The target is a thioredoxin-related protein from Chitinophagaceae. Its binding site spreads across several strands and loops and takes in parts of nearby helices.

Target sequence: MKKYLTLLLAMFLSGAGLVCAQSGKLPPFKIVKSDAKLYRATELPMGKPILLIYFSPDCDHCKVMMDAFFKRVHDFDKASVVMITYFPLAAVNQFVKEHKIYKYPNIITGTEGNSFFLRNYYKMTGVPFAALYDKNGNLISSYMQHVPLTELADQLHKL

The starting binder is a 63-residue minibinder with two helices: VLTKEDLRQELALQDGYMENFEEFMREYVEMGQMSPQEAQMNIMQMRMMIEMMKRRLRRAIAA

Predicted complex (target, then binder):
């Protein structure tokens, strides 16, 4: 009885920060895509895992993470990948051209601009940010400032 | 470096960002995470910031 109580307590402590910091469901985000049209979270394909990445085009850690992501982009083919910034739409257009996003039908890129919805929802204190959701929109994991692509790919492949 | 066309596009988006912010404030109040008074204050402050951004964009377009 004491052995199981200690194990339960340890599991609680190790997981509490992740669960408490995240709402557990995919947020109802709204972004503007490169075609200047609004795209809502409800427009994502049903029944697929979702990888949400929040970034800044002028952030060095974001650039390093994105370069690594696109070198292994096919590890994430199973997911809808949503790449979101707060920068002006022109910066989204540059990002889309730089990474040839049109080659990847599972990648959606846009800006929330000055709406601040996702930054407040996730209580972001830094970028890059990543959150992985299962096919039902339930949170699997999230990461701030350091985004472990190998771990995310492994988690995605178990879904 | 933004072109004048980029600036006009960004100007045209500002009202939509304000509308999204207002909807976000309403949802926070409905979820019990923010009082109606806090939401109203945040909406007023964001509207002022949006109007300042629109003025800056108009000046940059005119230059």
């Amino acid at each position: 009885m004491k052995k199981y109580l200690t194990l339960l307590l340890a599991m609680f402590l190790s997981g509490a920060g992740l669960v408490c910091a995240q709402s557990g469901k995919l947020p109802p985000f709204k972004i503007v895509k490169s075609d200047a049209k609004l795209y809502r979270a409800t427009e994502l394909p049903m029944g697929k895992p979702i990888l949400l990445i929040y970034f800044s085009p002028d952030c060095d850690h974001c650039k390093v993470m994105m370069d690594a992501f696109f070198k292994r982009v096919h590890d994430f083919d199973k997911a809808s990948v949503v790449m979101i910034t707060y920068f002006p739409l022109a910066a989204v257009n540059q990002f889309v051209k730089e990474h040839k996003i049109y080659k990847y039908p599972n990648i959606i890129t846009g800006t929330e601009g000055n709406s601040f919805f996702l930054r407040n929802y996730y209580k972001m204190t830094g970028v890059p940010f990543a959150a992985l959701y299962d096919k039902n929109g339930n949170l699997i994991s999230s990461y701030m400032q350091h985004v472990p692509l190998t771990e995310l790919a492994d988690q995605l492949h178990k879904l | 470096v933004l072109t004048k066309e980029d600036l006009r596009q960004e100007l045209a988006l500002q009202d939509g960002y304000m509308e999204n912010f207002e909807e976000f404030m309403r949802e926070y109040v409905e979820m019990g995470q923010m009082s109606p008074q806090e939401a109203q204050m945040n909406i007023m402050q964001m509207r002022m910031m949006i109007e300042m951004m629109k003025r800056r964009l108009r000046r940059a377009i005119a230059a």

At the outset, the binder's first helix runs from target Pro88, Leu89 and Ala90, past the loop spanning Glu112 to Ser115, to Lys30 and Phe117. Its second helix touches target Asn114 and Phe116. Every structure and outcome here reflects how a prediction model sees the interface, and none comes from an experiment. Each candidate is made from the running best, initially the starting binder, and compared with it.

## Candidate 1: L13R

Binder Leu13, in the first helix, rests against target Leu89, and L13R puts arginine there. By the model, this candidate is far less likely to bind, and the edit is dropped. The binder cannot be placed reliably, so its new contacts are unknown. A long, charged side chain probably fits poorly on a nonpolar patch that suits leucine's shape.

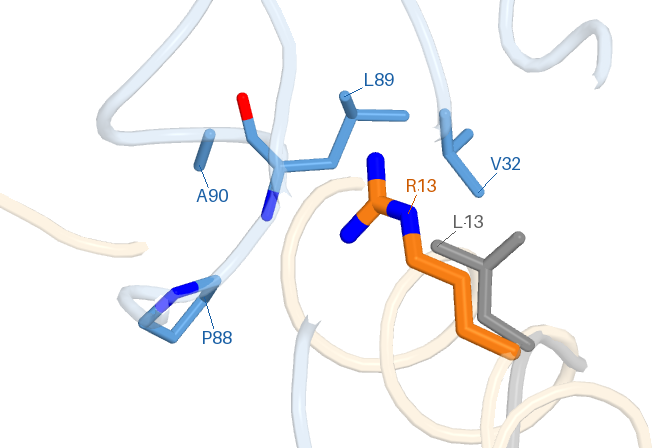
L13R laid onto the earlier pose, with the old side chain in gray, the new one in orange, and target Val32, Pro88, Leu89 and Ala90 in blue. Here and below, any dashes link polar atoms that lie close in one sampled model; the text goes by what most predictions agree on, which may be fewer bonds.

## Candidate 2: Q14E

Binder Gln14 hydrogen-bonds to target Asn114. Q14E keeps its size but turns the amide into a carboxylate. The modelled interaction gets much weaker, so glutamine stays. No dependable pose emerges, but glutamate adds a charge and loses the ability to donate a side-chain hydrogen bond, either of which could spoil the pairing.

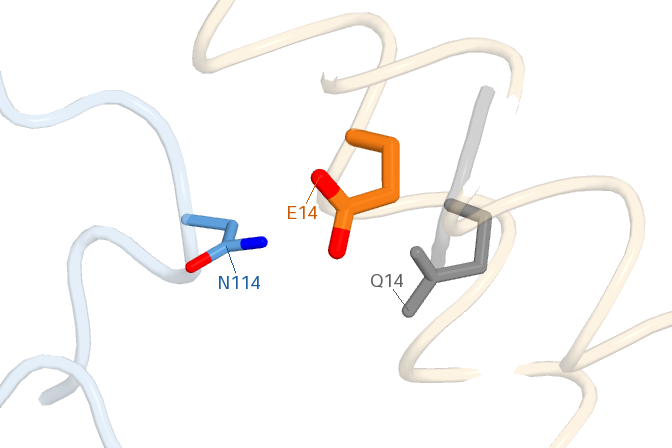
Q14E beside target Asn114.

## Candidate 3: G16V/F24E

G16V/F24E changes two residues in the binder's first helix: Gly16, which has no consistent target contact, and Phe24, which lies against target Phe117. The pair is predicted to be very helpful and becomes the running best.

Val16 only grazes target Val32. Glu24 still meets Phe117, and also lies against target Lys30 and hydrogen-bonds to its backbone. Elsewhere, binder Tyr17 gains target Thr111, while binder Glu23 loses its salt bridge to Lys30 and binder Met46 leaves target Phe116. The new hydrogen bond may anchor the helix, and replacing flexible glycine may steady it, but the two effects cannot be separated.

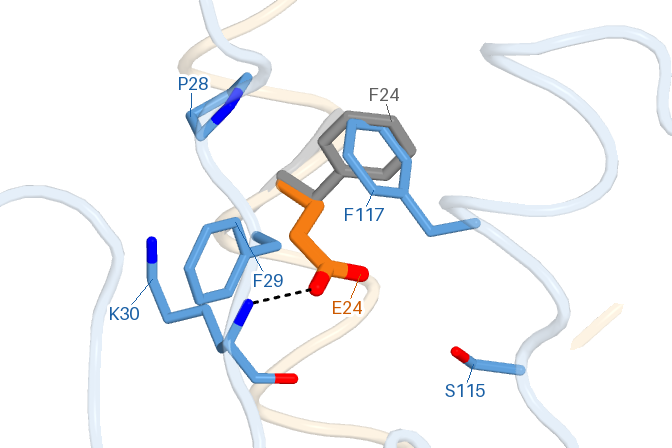
F24E, with the old binder laid onto the new pose, near target Phe29, Lys30 and Phe117.

## Candidate 4: Q14T

Q14T puts threonine in place of binder Gln14, the hydrogen-bond partner of target Asn114. The edit is predicted to be very harmful and is not kept. Thr14 makes no lasting contact with the target. Taken with Q14E, this suggests that the position needs both glutamine's reach and its neutral amide.

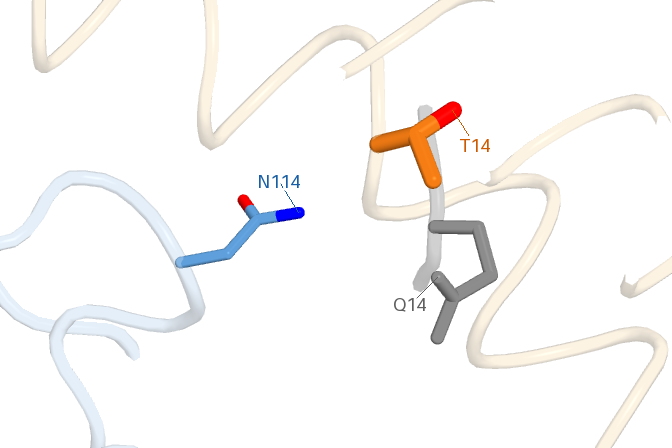
Q14T beside target Asn114.

## Candidate 5: L13I

In the running best, binder Leu13 touches target Val32 as well as Leu89. L13I substitutes its isomer, isoleucine. Binding becomes far less likely by the model, and leucine remains. There is no trustworthy pose to inspect. Isoleucine is just as nonpolar but branches closer to the backbone, so shape seems to matter here along with hydrophobicity.

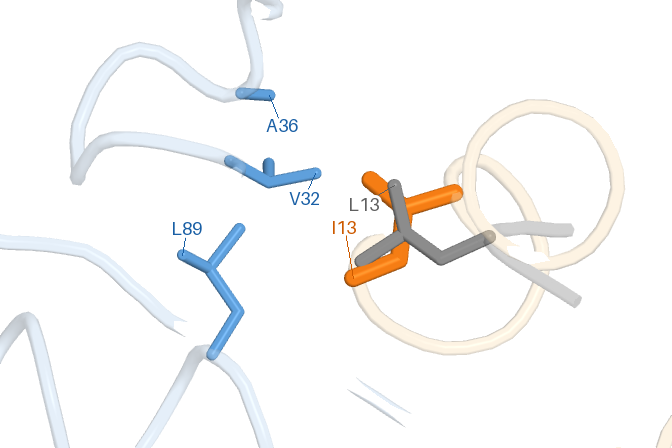
L13I near target Val32, Ala36 and Leu89.

## Candidate 6: F21D/E27N

Binder Phe21 lies against target Ser115, while binder Glu27 touches target Pro28 and forms a salt bridge with Lys30. With F21D/E27N, the modelled interaction weakens sharply, and neither edit is kept. The binder's placement is uncertain. Losing the aromatic surface, the charge that pairs with Lys30, or both could be responsible.

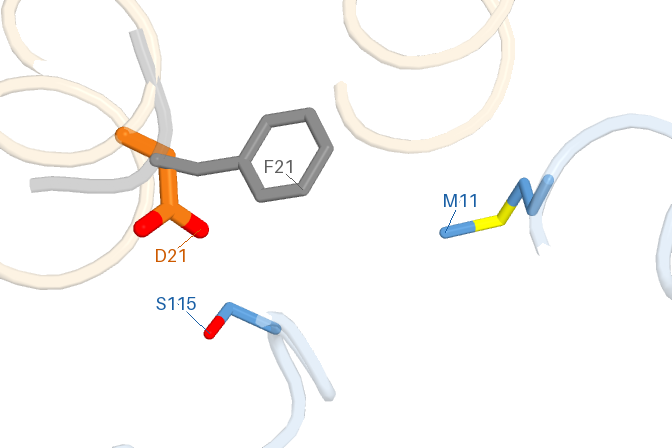
F21D laid onto the earlier pose, near target Met11 and Ser115.

## Candidate 7: E23D

E23D shortens binder Glu23, which leans on target Lys30, by one carbon. The edit is predicted to be harmless but offers no gain, so the running best stands. Asp23 also touches Lys30, and keeping both the contact and the charge probably explains the tolerance.

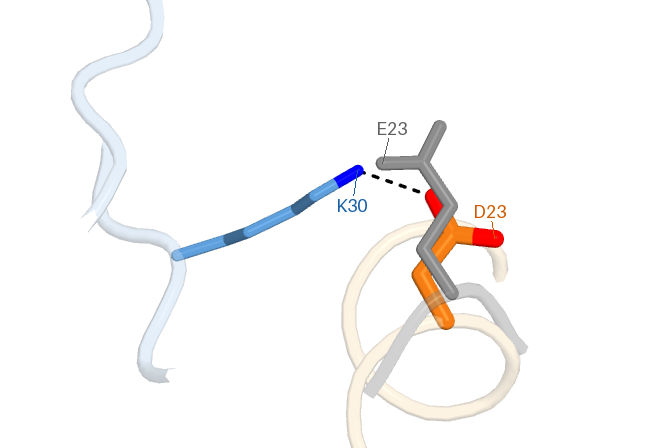
E23D beside target Lys30.

## Candidate 8: D6M

Early in the first helix, binder Asp6 sits against target Ala90. D6M makes it longer and nonpolar. The model finds this candidate less likely to bind, and it is set aside. Met6 only brushes Ala90, so a short polar residue may fit this edge of the site better. A larger hydrophobic group does not guarantee closer packing.

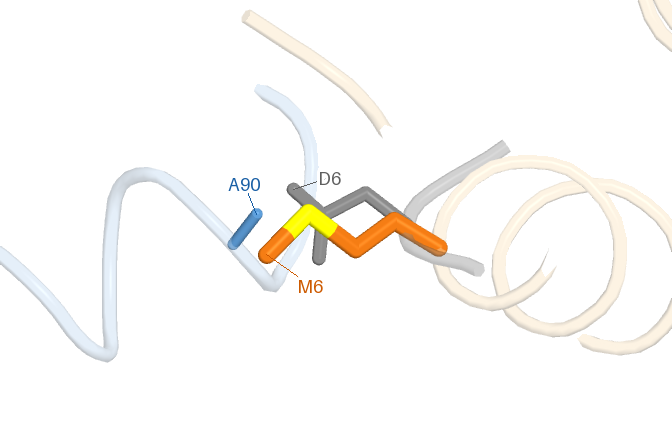
D6M beside target Ala90.

## Candidate 9: N42Q

N42Q lengthens binder Asn42, a second-helix residue without a regular partner on the target. The modelled interaction is about the same, and asparagine is retained. Gln42 finds no partner either, as might be expected of a conservative edit outside the main interface.

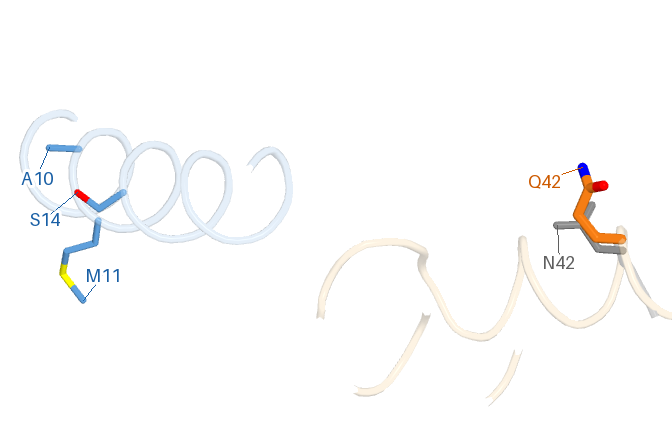
N42Q with target Ala10, Met11 and Ser14.

## Candidate 10: M46V

Binder Met46, in the second helix, contacts target Ser115 in the running best. M46V gives it a shorter, branched side chain. The modelled interaction gets stronger, and this becomes the running best. Val46 keeps the Ser115 contact, the pose shifts, and binder Glu24 now also reaches target Phe29. The smaller side chain may let the binder settle so that its other helix fits better.

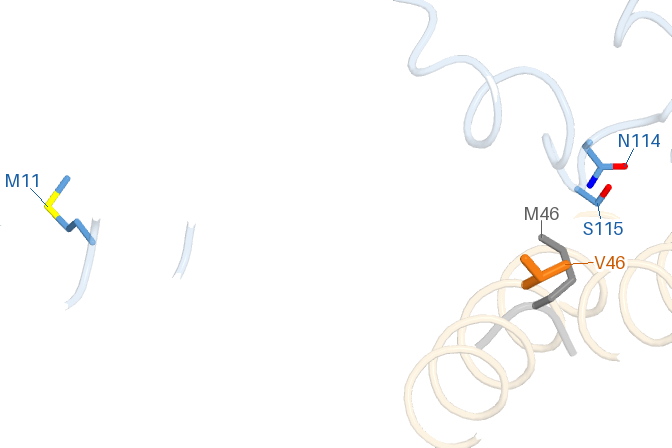
M46V near target Met11, Asn114 and Ser115.

## Candidate 11: Q9M/Y17S

Q9M/Y17S alters binder Gln9, which skims target Ala36 and Leu89, and binder Tyr17, which lies across target Val32, Thr111, Glu112 and Gly113. Together the edits are predicted to be very harmful, and both are discarded. The model gives no reliable arrangement. Serine cannot cover the surface that tyrosine's ring does, which is a plausible cause, though Q9M may contribute.

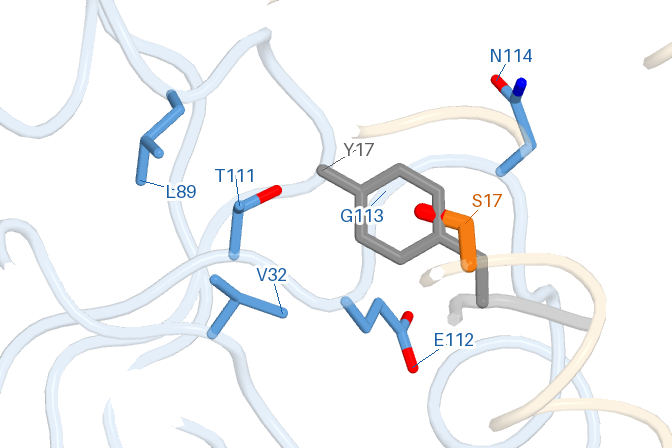
Y17S near target Val32, Thr111, Glu112 and Gly113.

## Candidate 12: Q33G

Binder Gln33, in the loop between the helices, makes only glancing contact with target Ala21. Q33G removes its side chain. This candidate is more likely to bind, by the model, and is carried forward. Gly33 touches Ala21 just as lightly, so the contacts do not explain the gain. Glycine's wider range of backbone angles might ease the turn.

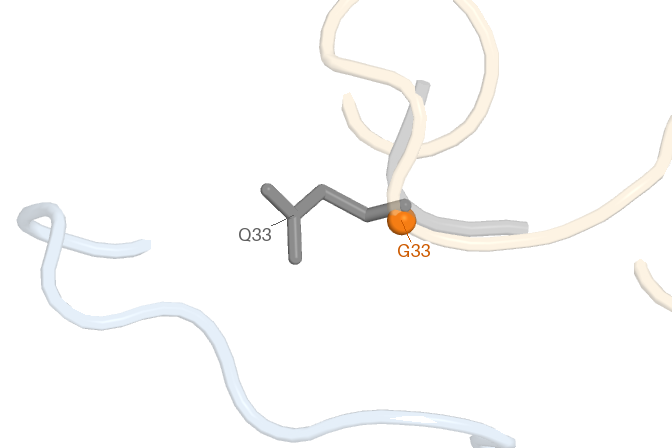
Q33G, with the old binder laid onto the new pose and no target residue close enough to draw.

## Candidate 13: E10Y

Binder Glu10 rests on target Pro88 and hydrogen-bonds to the backbone of Leu89. E10Y introduces an aromatic ring. The modelled interaction becomes far weaker, so glutamate stays. The new contacts cannot be read with confidence. A carboxylate is a good acceptor for a backbone NH, and bulky tyrosine probably cannot reproduce that geometry.

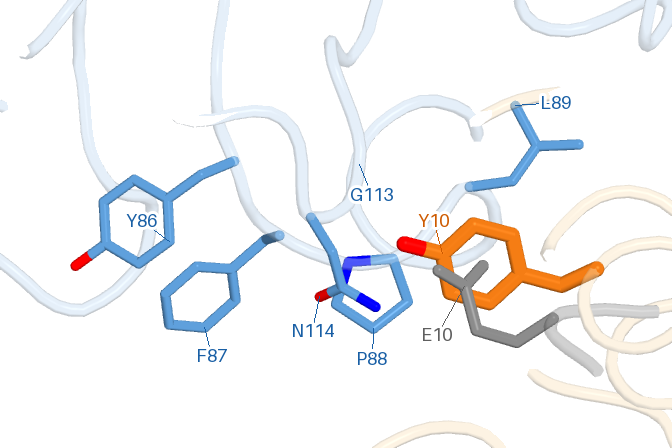
E10Y near target Phe87, Pro88, Leu89 and Asn114.

## Candidate 14: M53S

Binder Met53, in the second helix, nestles against target Leu8 and Phe12. M53S makes it small and polar. The predicted likelihood of binding hardly changes, and the edit is not adopted. Ser53 gives up those contacts and hydrogen-bonds to target Asn114, so one interaction may compensate for the other.

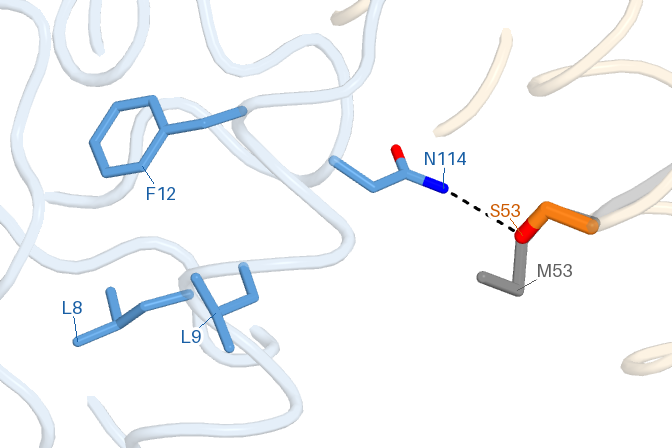
M53S with target Leu8, Leu9, Phe12 and Asn114.

## Candidate 15: V1A

V1A trims binder Val1, which lightly touches target Lys2. The edit is predicted to be harmless, and the running best is unchanged. Ala1 has no persistent contact, although binder Leu2 picks up target Pro88. The tip of the chain probably contributes little either way.

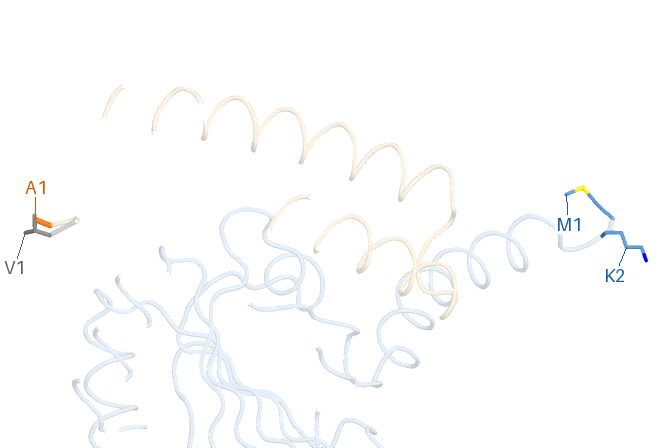
V1A near target Met1 and Lys2.

## Candidate 16: Y17E/E23S

Binder Tyr17 covers target Val32 and Thr111 through Gly113, and binder Glu23 now forms a salt bridge with target Arg40 while touching Lys30. Y17E/E23S replaces both. By the model, binding is much less likely, and the pair is dropped. No convincing pose results. Both candidates lacking Tyr17 fare badly, which points toward its ring, but neither isolates it, and losing the salt bridge could also matter here.

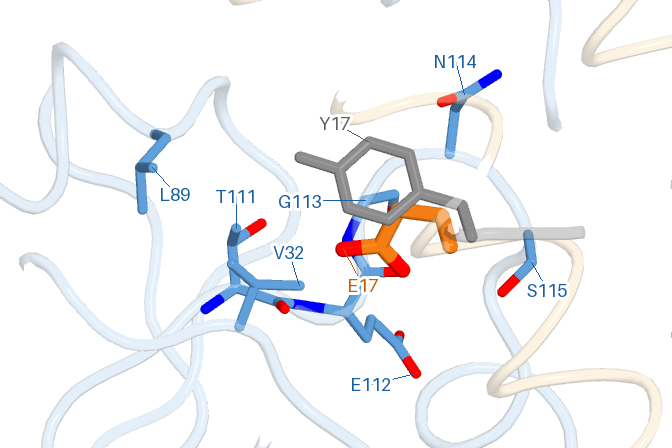
Y17E laid onto the earlier pose, near target Val32, Thr111, Glu112 and Gly113.

## Candidate 17: N42Q

N42Q is now made in a binder carrying Val46 and Gly33, where Asn42 just reaches target Leu18. The modelled interaction holds about level, and the edit is not kept. The pose shifts and Gln42 has no stable contact, suggesting that the brush with Leu18 counts for little.

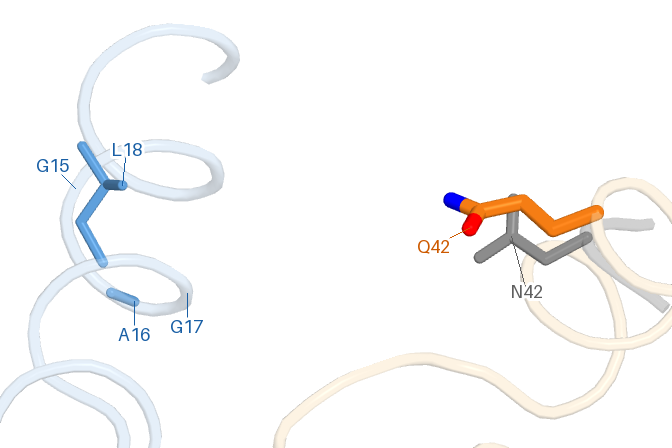
N42Q with target Gly15, Ala16, Gly17 and Leu18.

## The best design

The best design overall is candidate 12, which carries G16V/F24E/Q33G/M46V. Its interface is confidently predicted, and by the model it is far more likely to bind than the starting binder.

Its sequence: VLTKEDLRQELALQDVYMENFEEEMREYVEMGGMSPQEAQMNIMQVRMMIEMMKRRLRRAIAA

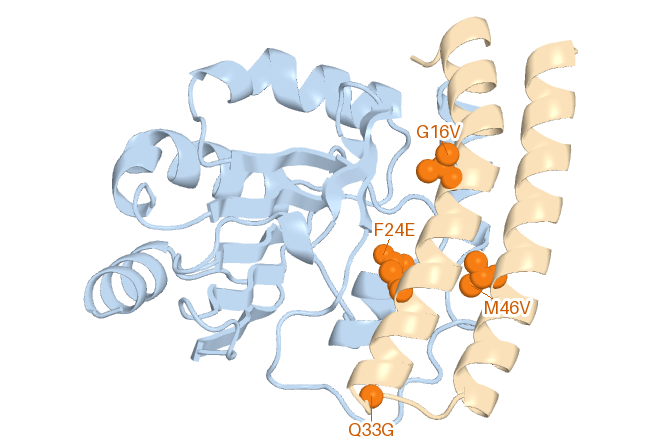
The final complex, with the target in pale blue, the binder in pale orange and the side chains that differ from the start as orange spheres.

## What this target wants

The predictions favor an interface carried by the binder's first helix. The clearest evidence comes from single edits, which support glutamate at position 10 for the backbone of target Leu89, leucine at 13 for target Val32 and Leu89, and glutamine at 14 for target Asn114. Aspartate is also preferred to methionine at 6, beside target Ala90.

Paired edits give less certain support to aromatic rings at binder positions 17 and 21, against the target's Thr111 to Ser115 stretch. The same caution applies to valine at 16 and to glutamates at 24 and 27, which engage the backbone and the charge of target Lys30, respectively. Beyond the first helix, the model favors a compact valine at 46 and glycine at 33. Binder positions 1, 23, 42 and 53 tolerate the single edits tried.

The predictions argue against putting a bulky ring at binder position 10, a charge at 13 or 14, or a shorter side chain at 14, and probably against removing the rings at 17 and 21. Even near matches, such as isoleucine for Leu13 or glutamate for Gln14, are predicted to be very harmful, so these central positions appear to need the particular shape and hydrogen-bonding pattern they have.